Nanobody binding to a cupin domain-containing protein from Bacteroidota

The nanobody covered a patch of this cupin domain built mostly from loops. A histidine-rich stretch ending in a tyrosine lay beside a proline and histidine from a second loop, with charged residues near the C-terminus along one edge.

Target sequence: MDIELKDVPTKELIPGFHGKMIHTPKSTIAYWEVEAGSEIPEHSHYHEQIMQVTEGEFELTVDGVSRVYGPGTVVYLEPHIKHGGKALTPCKITDIFCPPREEYQ

Starting nanobody (VHH) sequence: QVQLQESGGGLVQAGSSLRLACAATGSISSLDSMGWYRQAPGKQRGMVAIIYRGGNTIYADSVKGRFTISRDNAKNTVYLQMNSLKPEDTATYYCHAAREILRGGVPDEEEYWGQGTQVTVSS

Modelled complex:
């Protein structure tokens, strides 16, 4: 089975974050296109999250510690860890959540 | 509102087993996750095990194969079976629960913590 991303609806779930969501029984994959300057405030969720910035520069703050990420790094966010961030440039970001993020459906 | 109460801690010798219980007020079926965290003196609080509404579980590497988390919805209780205990498992163990919310339109969560139960493992 395959999915053409061009056929996946885009959702703007957070201002400036334009996401395409793919759900499996055990996970959610989000493909984000993020406008420069867009922010997600500090929050947490029960899902594990794996984040990769595939284009651009994104400043991620995890448990009060900030770092700028670009292509080539995989970030693991454990359940319930406080995090937030800001796109310093236009970004493409891929997130994987386990278990599925039902509110993205 | 959910309130959590831990029990089952104590002083045991290395190699022993303990079973922690976390009783919740209200229905635990409304919670998206429940789990156990621990904190030893001078260390940060760390995840031990999590069980999700759907039954999936996660364990810290240090406890895999020795600890088992389980849930009994009829008793509103989550358990942590701790086998082959080591002195390094000595800590205060906290029950944790969470449910997802929206805070200003942004996904976030409500978290609930128990008061903690002491587990001391002597060599």
């Amino acid at each position: 089975m395959d999915i053409e991303l061009k056929d996946v609806p885009t959702k703007e779930l957070i201002p400036g974050f334009h996401g395409k969501m793919i759900h499996t029984p055990k996970s959610t994959i989000a493909y984000w296109e993020v406008e420069a300057g867009s922010e997600i405030p500090e929050h947490s969720h029960y899902h594990e999250q794996i984040m990769q910035v595939t284009e651009g520069e994104f400043e991620l703050t995890v448990d009060g510690v900030s770092r700028v990420y670009g292509p080539g790094t995989v970030v693991y966010l454990e359940p319930h860890i406080k995090h937030g961030g800001k796109a310093l440039t236009p970004c493409k970001i891929t997130d994987i959540f386990c278990p599925p993020r039902e509110e993205y459906q | 509102q959910v309130q959590l109460q831990e029990s089952g801690g104590g002083l045991v010798q290395a190699g022993s087993s303990l079973r922690l219980a976390c009783a919740a007020t209200g229905s635990i079926s409304s919670l998206d996750s429940m789990g156990w965290y621990r904190q030893a003196p001078g260390k940060q609080r760390g995840m031990v095990a999590i069980i999700y509404r759907g039954g999936n579980t996660i364990y810290a590497d240090s406890v895999k194969g020795r600890f088992t988390i389980s849930r009994d919805n009829a008793k509103n209780t989550v358990y942590l079976q701790m086998n082959s205990l080591k002195p390094e498992d000595t800590a205060t163990y906290y029950c944790h629960a969470a449910r997802e919310i929206l805070r200003g339109g942004v996904p976030d969560e409500e978290e609930y913590w128990g008061q903690g139960t002491q587990v001391t493992v002597s060599s």

Residues are numbered sequentially along each chain, without an antibody numbering scheme. All structures and outcomes here were computed, and real binding may differ.

At the start, the binder's CDR1 lay against target Tyr46 and His80, and CDR2 against Tyr46, Pro79 and Pro99. CDR3 ran along target Pro41 and His43 through Tyr46, also reaching His80, Arg101 and Glu103. Each step made one or two replacements in the binder and was compared with the parent sequence, the best design up to that point.

The first step modeled Gly105Trp/Glu109Arg, which appeared to impair binding severely. In CDR3, Gly105 had only grazed target Leu13, whereas Glu109 had hydrogen-bonded to target Ser44, His80 and the Tyr46 backbone while resting against His45. The variant could not be placed reliably. Arginine reversed the charge at a closely coordinated site, but the added tryptophan could also have been responsible.

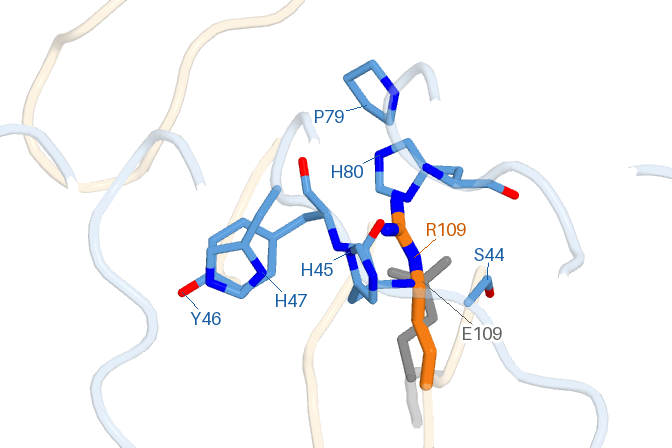
Glu109Arg laid onto the parent's pose near target Ser44, His45, Tyr46 and His80, with the old side chain gray, the new one orange and target residues blue. These views use one predicted model apiece and draw its polar contacts as dashes; the description keeps to bonds found in a majority of the models.

The Glu109Asp substitution sharply reduced predicted affinity, and no dependable pose emerged. Aspartate kept the negative charge but was one methylene shorter, so it probably could not reach target Ser44, His80 and the Tyr46 backbone together.

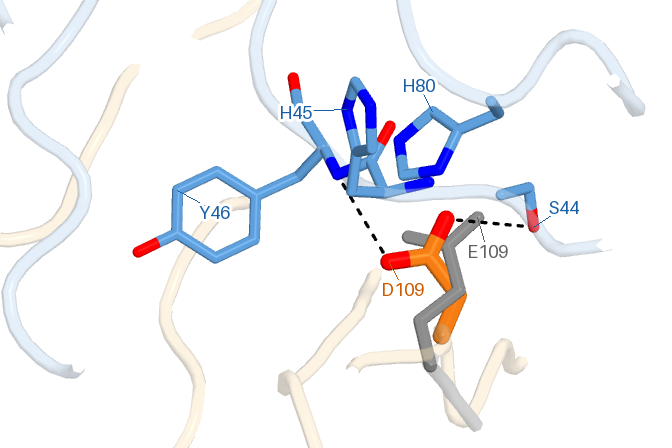
Glu109Asp with target Ser44, His45, Tyr46 and His80.

Asp32Ile was expected to render the binder far less potent than the parent sequence. Asp32, in CDR1, had lain against target Tyr46, and with isoleucine the binder's position became uncertain. A hydrophobic side chain might seem a good partner for an aromatic ring, but branching close to the backbone may have fitted this loop poorly.

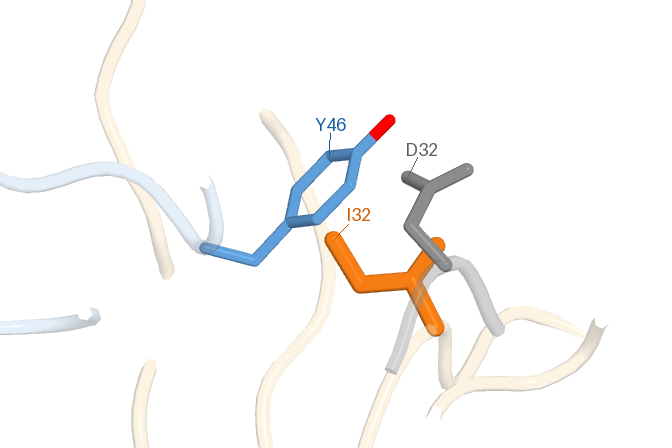
Asp32Ile beside target Tyr46.

Evaluating Asp108Trp suggested much poorer binding. This CDR3 aspartate had rested on target His43 and hydrogen-bonded to the Ser44 backbone. No trustworthy complex was obtained with tryptophan, whose large ring presumably could not reproduce that compact polar contact.

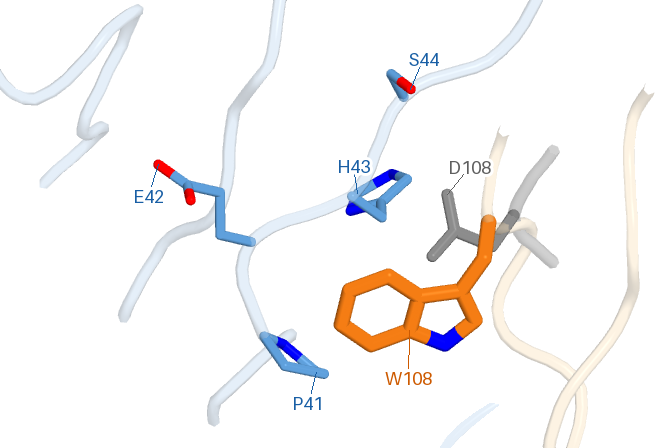
Asp108Trp with target Pro41, Glu42, His43 and Ser44.

Here Tyr52Met/Pro107Glu kept predicted binding about steady. In CDR2, Met52 still touched target Tyr46 and Pro99 but lacked the tyrosine's hydrogen bond to the Tyr46 backbone. In CDR3, Glu107 formed a salt bridge with target Arg101, while staying against Glu103 as the proline had, now with a like charge. Binder Asp108 gained a salt bridge to target Lys82, and binder Glu100 lost contact with Glu103. Gains and losses may have canceled, and the starting design remained the parent sequence.

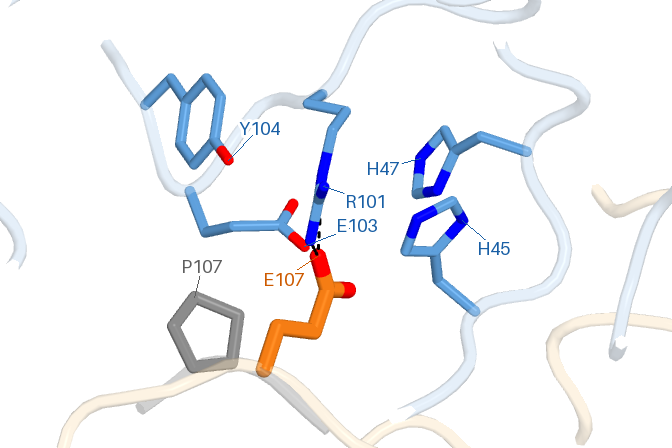
Pro107Glu near target His45, His47, Arg101 and Glu103.

The next step modeled Ala98Asn/Asp108Gln, both in CDR3, and binding appeared to suffer greatly. Ala98 had just brushed target His80, while Asp108 had engaged His43 and the Ser44 backbone. Both side chains grew and one charge was removed. With no reliable pose, this step could not separate their effects.

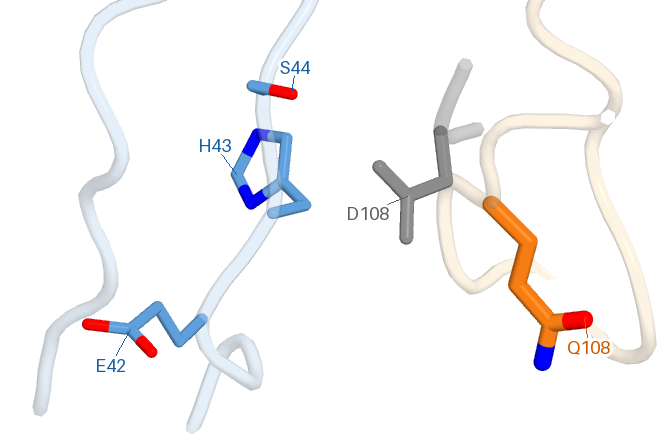
Asp108Gln with target Glu42, His43 and Ser44.

The Ala98Asn substitution alone also greatly reduced predicted affinity and left the pose unresolved. Alanine's slight contact with target His80 did not explain so large an effect, though there may have been no room for a bigger polar group. This replacement sufficed to account for the preceding result, leaving the effect of Asp108Gln unknown.

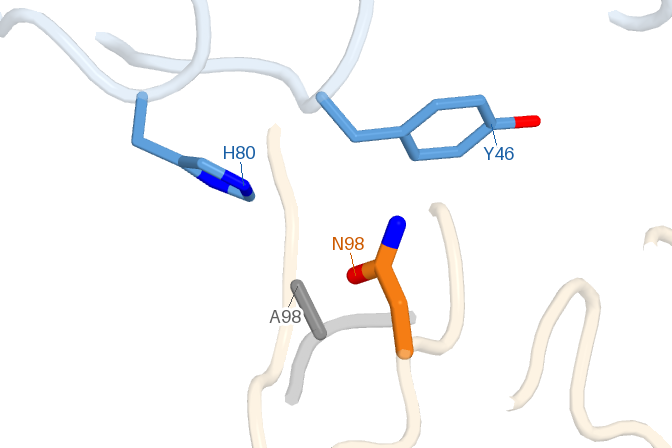
Ala98Asn near target Tyr46 and His80.

Glu100Asp was predicted to make the binder less potent, though by less than the earlier losses. Glu100, in CDR3, had lain against target Tyr46 and Glu103, forming a salt bridge with Arg101 despite the like charge of Glu103. The variant had no dependable placement. Aspartate plausibly gave up reach while retaining the repulsion.

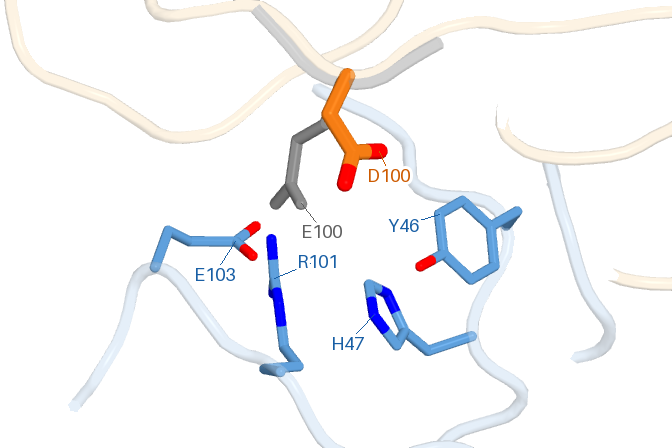
Glu100Asp among target Tyr46, His47, Arg101 and Glu103.

Evaluating Asp32Thr pointed to far poorer binding, again without a settled pose. Threonine restored some polarity next to target Tyr46, but like isoleucine it was uncharged and branched at the beta carbon. Aspartate's charge or shape thus seemed to matter more than its modest contact implied.

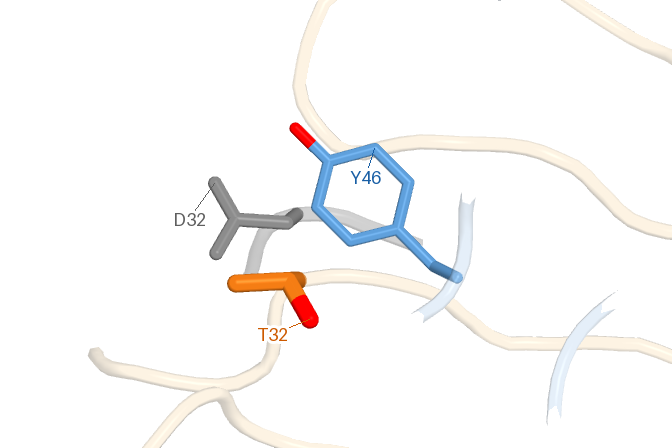
Asp32Thr beside target Tyr46.

Here Glu109Ser lowered predicted binding steeply, and the binder could not be positioned with confidence. Serine could form hydrogen bonds, but one short hydroxyl was unlikely to replace a carboxylate linking target Ser44, His80 and the Tyr46 backbone.

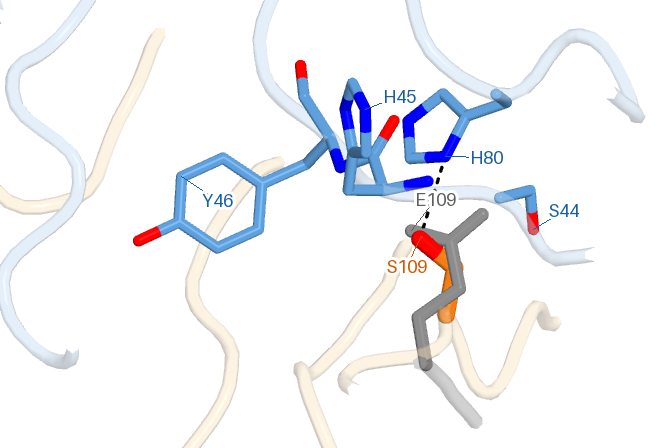
Glu109Ser with target Ser44, His45, Tyr46 and His80.

Modeled next was the CDR2 pair Ile50Leu/Tyr52Trp, which appeared to enhance binding. Leu50 sat on target Pro79, as isoleucine had. Trp52 kept the tyrosine's contacts with target Tyr46 and Pro99 and its hydrogen bond to the Tyr46 backbone, while binder Glu100 lost contact with target Glu103. A subtly better fit or eased repulsion might have helped, but neither replacement could be credited alone. Both entered the parent sequence.

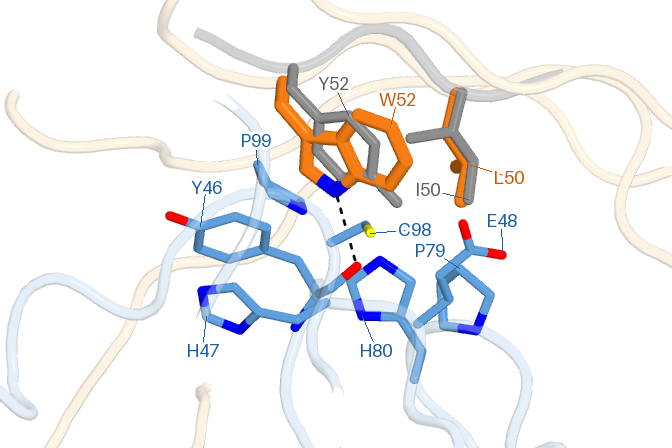
Ile50Leu/Tyr52Trp near target Tyr46, Pro79, His80 and Pro99.

The Glu109Leu substitution greatly reduced predicted affinity relative to this new parent, with no reliable complex. Leucine offered similar bulk but could not accept hydrogen bonds, so it probably left the polar groups of target Ser44, Tyr46 and His80 without a partner.

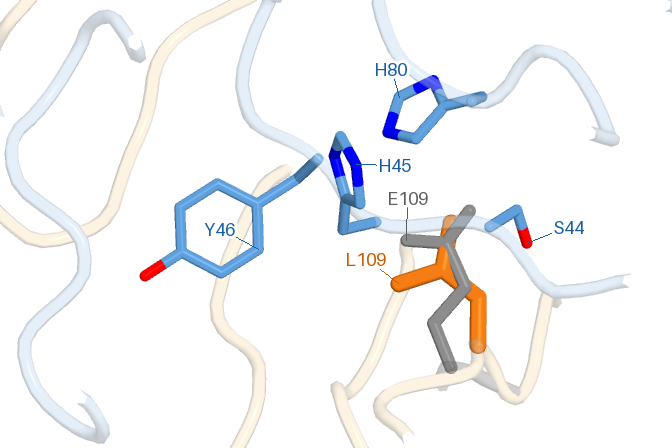
Glu109Leu with target Ser44, His45, Tyr46 and His80.

Trp52Asp was expected to render the binder more potent than the parent sequence. Aspartate still touched target Tyr46 but gave up both the backbone hydrogen bond and the contact with Pro99. These contacts did not explain the gain, although it suggested that neither was essential. Asp52 was carried forward alongside Leu50.

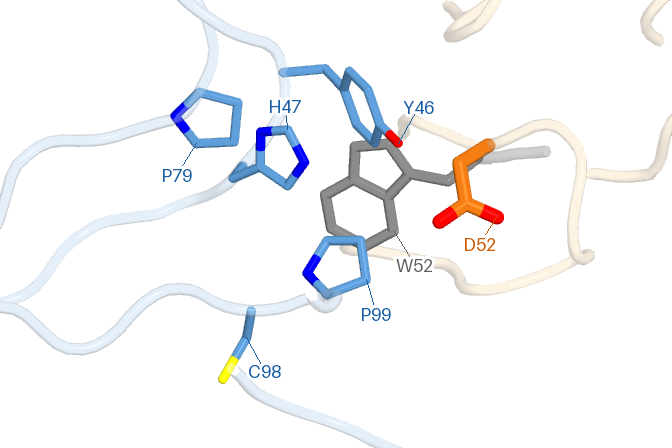
Trp52Asp near target Tyr46, Pro79 and Pro99.

Evaluating Ser33Pro suggested far poorer binding, and the pose became uncertain. Ser33, in CDR1, had rested against target Tyr46 and hydrogen-bonded to His80. Proline removed the hydroxyl and constrained the backbone, either of which could have disturbed that arrangement.

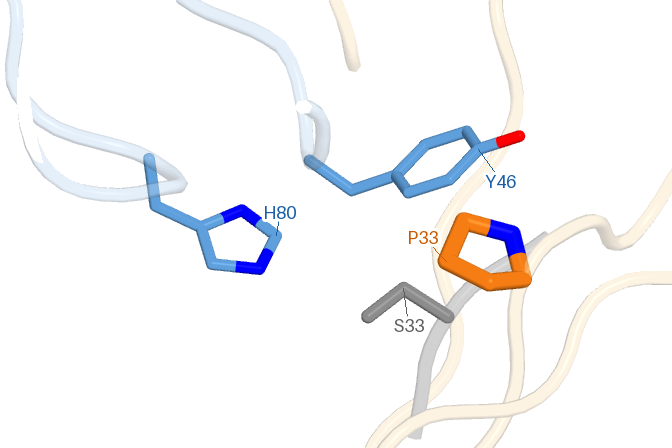
Ser33Pro with target Tyr46 and His80.

Here Leu50Tyr lowered predicted binding substantially. In the parent sequence, Leu50 by now touched both target Pro79 and His80, whereas tyrosine kept only His80. The ring was probably too large to settle against the proline as isoleucine and leucine had.

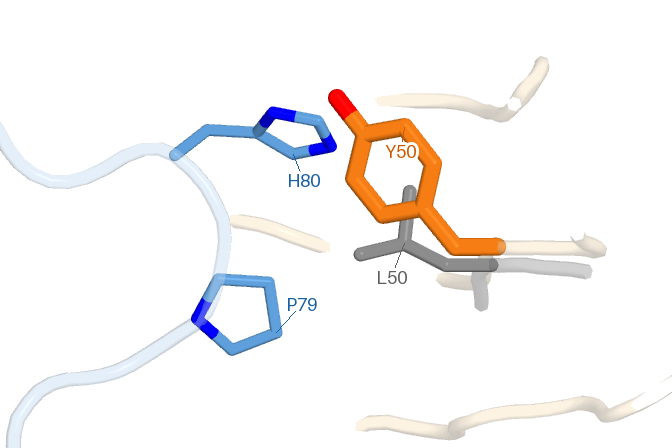
Leu50Tyr with target Pro79 and His80.

The following step modeled Glu100Arg, which appeared to enhance binding. In this parent, Glu100 lay against target Tyr46 and close to the like-charged Glu103, and no longer bridged to Arg101. Arginine kept the Tyr46 contact, reached target Glu102 and formed a salt bridge with Glu103. A long side chain that turned repulsion into attraction likely explained the gain, consistent with the poorer result for short, acidic aspartate. Arg100 joined the parent sequence.

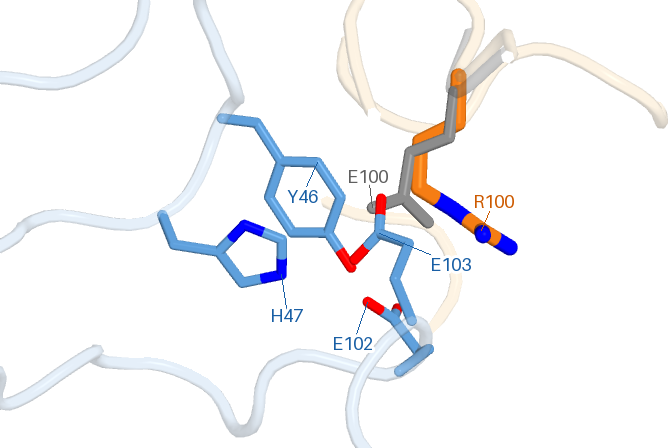
Glu100Arg among target Tyr46, Glu102 and Glu103.

The Glu109Tyr substitution strongly reduced predicted affinity. Tyrosine lay against target His45, Tyr46, His47 and Glu103 and hydrogen-bonded to Glu103, but lost all the glutamate's original hydrogen bonds. Binder Ser33 and Leu50 lost their respective hydrogen bond and contact with target His80, and binder Ile58 left target Glu48. Binder Arg100 pressed against Glu103, while Asp32 came near the like-charged target Glu102. The new contacts apparently could not compensate for the loosened hold on Ser44 and His80.

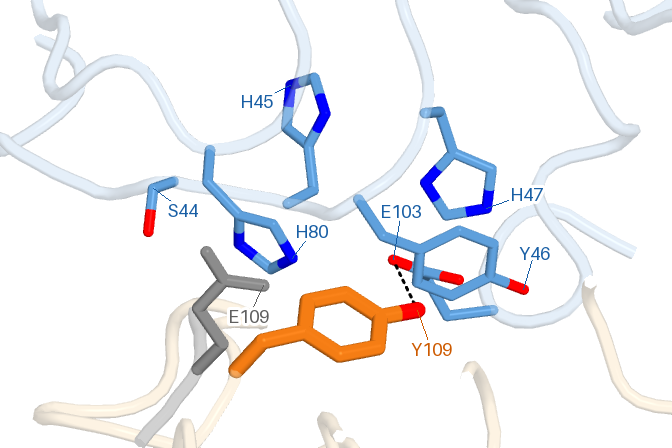
Glu109Tyr near target Ser44, His45, Tyr46, His47, His80 and Glu103.

Asn56Asp/Glu111Arg was predicted to leave the binder far less potent. Position 56, in CDR2, only skimmed target Pro99 with either side chain. In CDR3, Glu111 had formed a salt bridge with target Lys82, whereas arginine lay against His80 and hydrogen-bonded to its backbone. Binder Arg100 also gained a salt bridge to target Glu102. Losing the Lys82 pairing was a plausible cause, but neither replacement was tested alone, and neither was kept.

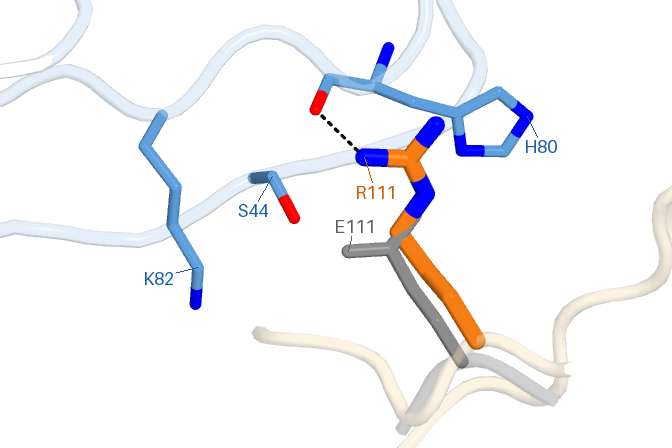
Glu111Arg near target Ser44, His80 and Lys82.

The best design overall carried Ile50Leu/Tyr52Asp/Glu100Arg. It was predicted to bind far better than the starting nanobody, with a confidently modeled interface.

Final sequence: QVQLQESGGGLVQAGSSLRLACAATGSISSLDSMGWYRQAPGKQRGMVALIDRGGNTIYADSVKGRFTISRDNAKNTVYLQMNSLKPEDTATYYCHAARRILRGGVPDEEEYWGQGTQVTVSS

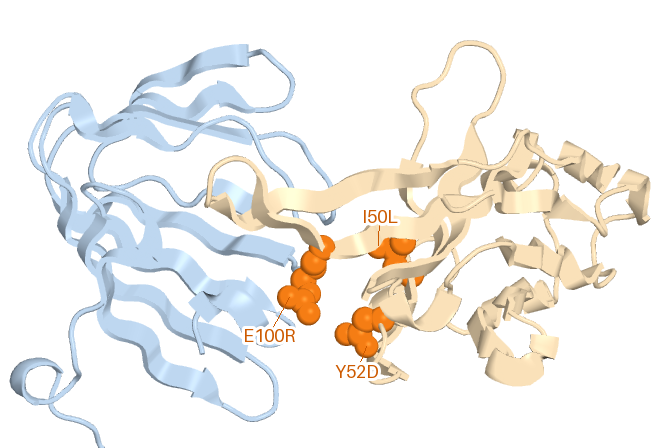
The final complex, with the target pale blue, the binder pale orange and the side chains that differ from the start shown as orange spheres.

Taken together, the predictions favored a binder centered on target Ser44, Tyr46 and His80. Glutamate at binder position 109 linked all three, and shorter, hydrophobic and aromatic alternatives all fared far worse. Around it, the models preferred Asp108 against target His43 and the Ser44 backbone, Asp32 beside Tyr46, Ser33 hydrogen-bonded to His80, and a small Ala98. Binder His96 on target His80, Ile58 on Glu48 and Pro79, and Val106 on Pro41 also contributed contacts but were never varied.

Toward the edges, the predictions favored a medium-sized aliphatic residue at binder position 50 over target Pro79, aspartate rather than tryptophan at 52, and a long, positive side chain at 100 facing target Glu102 and Glu103. An acid at 111 opposite target Lys82 also looked worth keeping, on weaker evidence. They argued against beta-branched residues at 32, proline at 33, bulky rings at 50 or 108, asparagine at 98, a short acid at 100, and giving up glutamate at 109.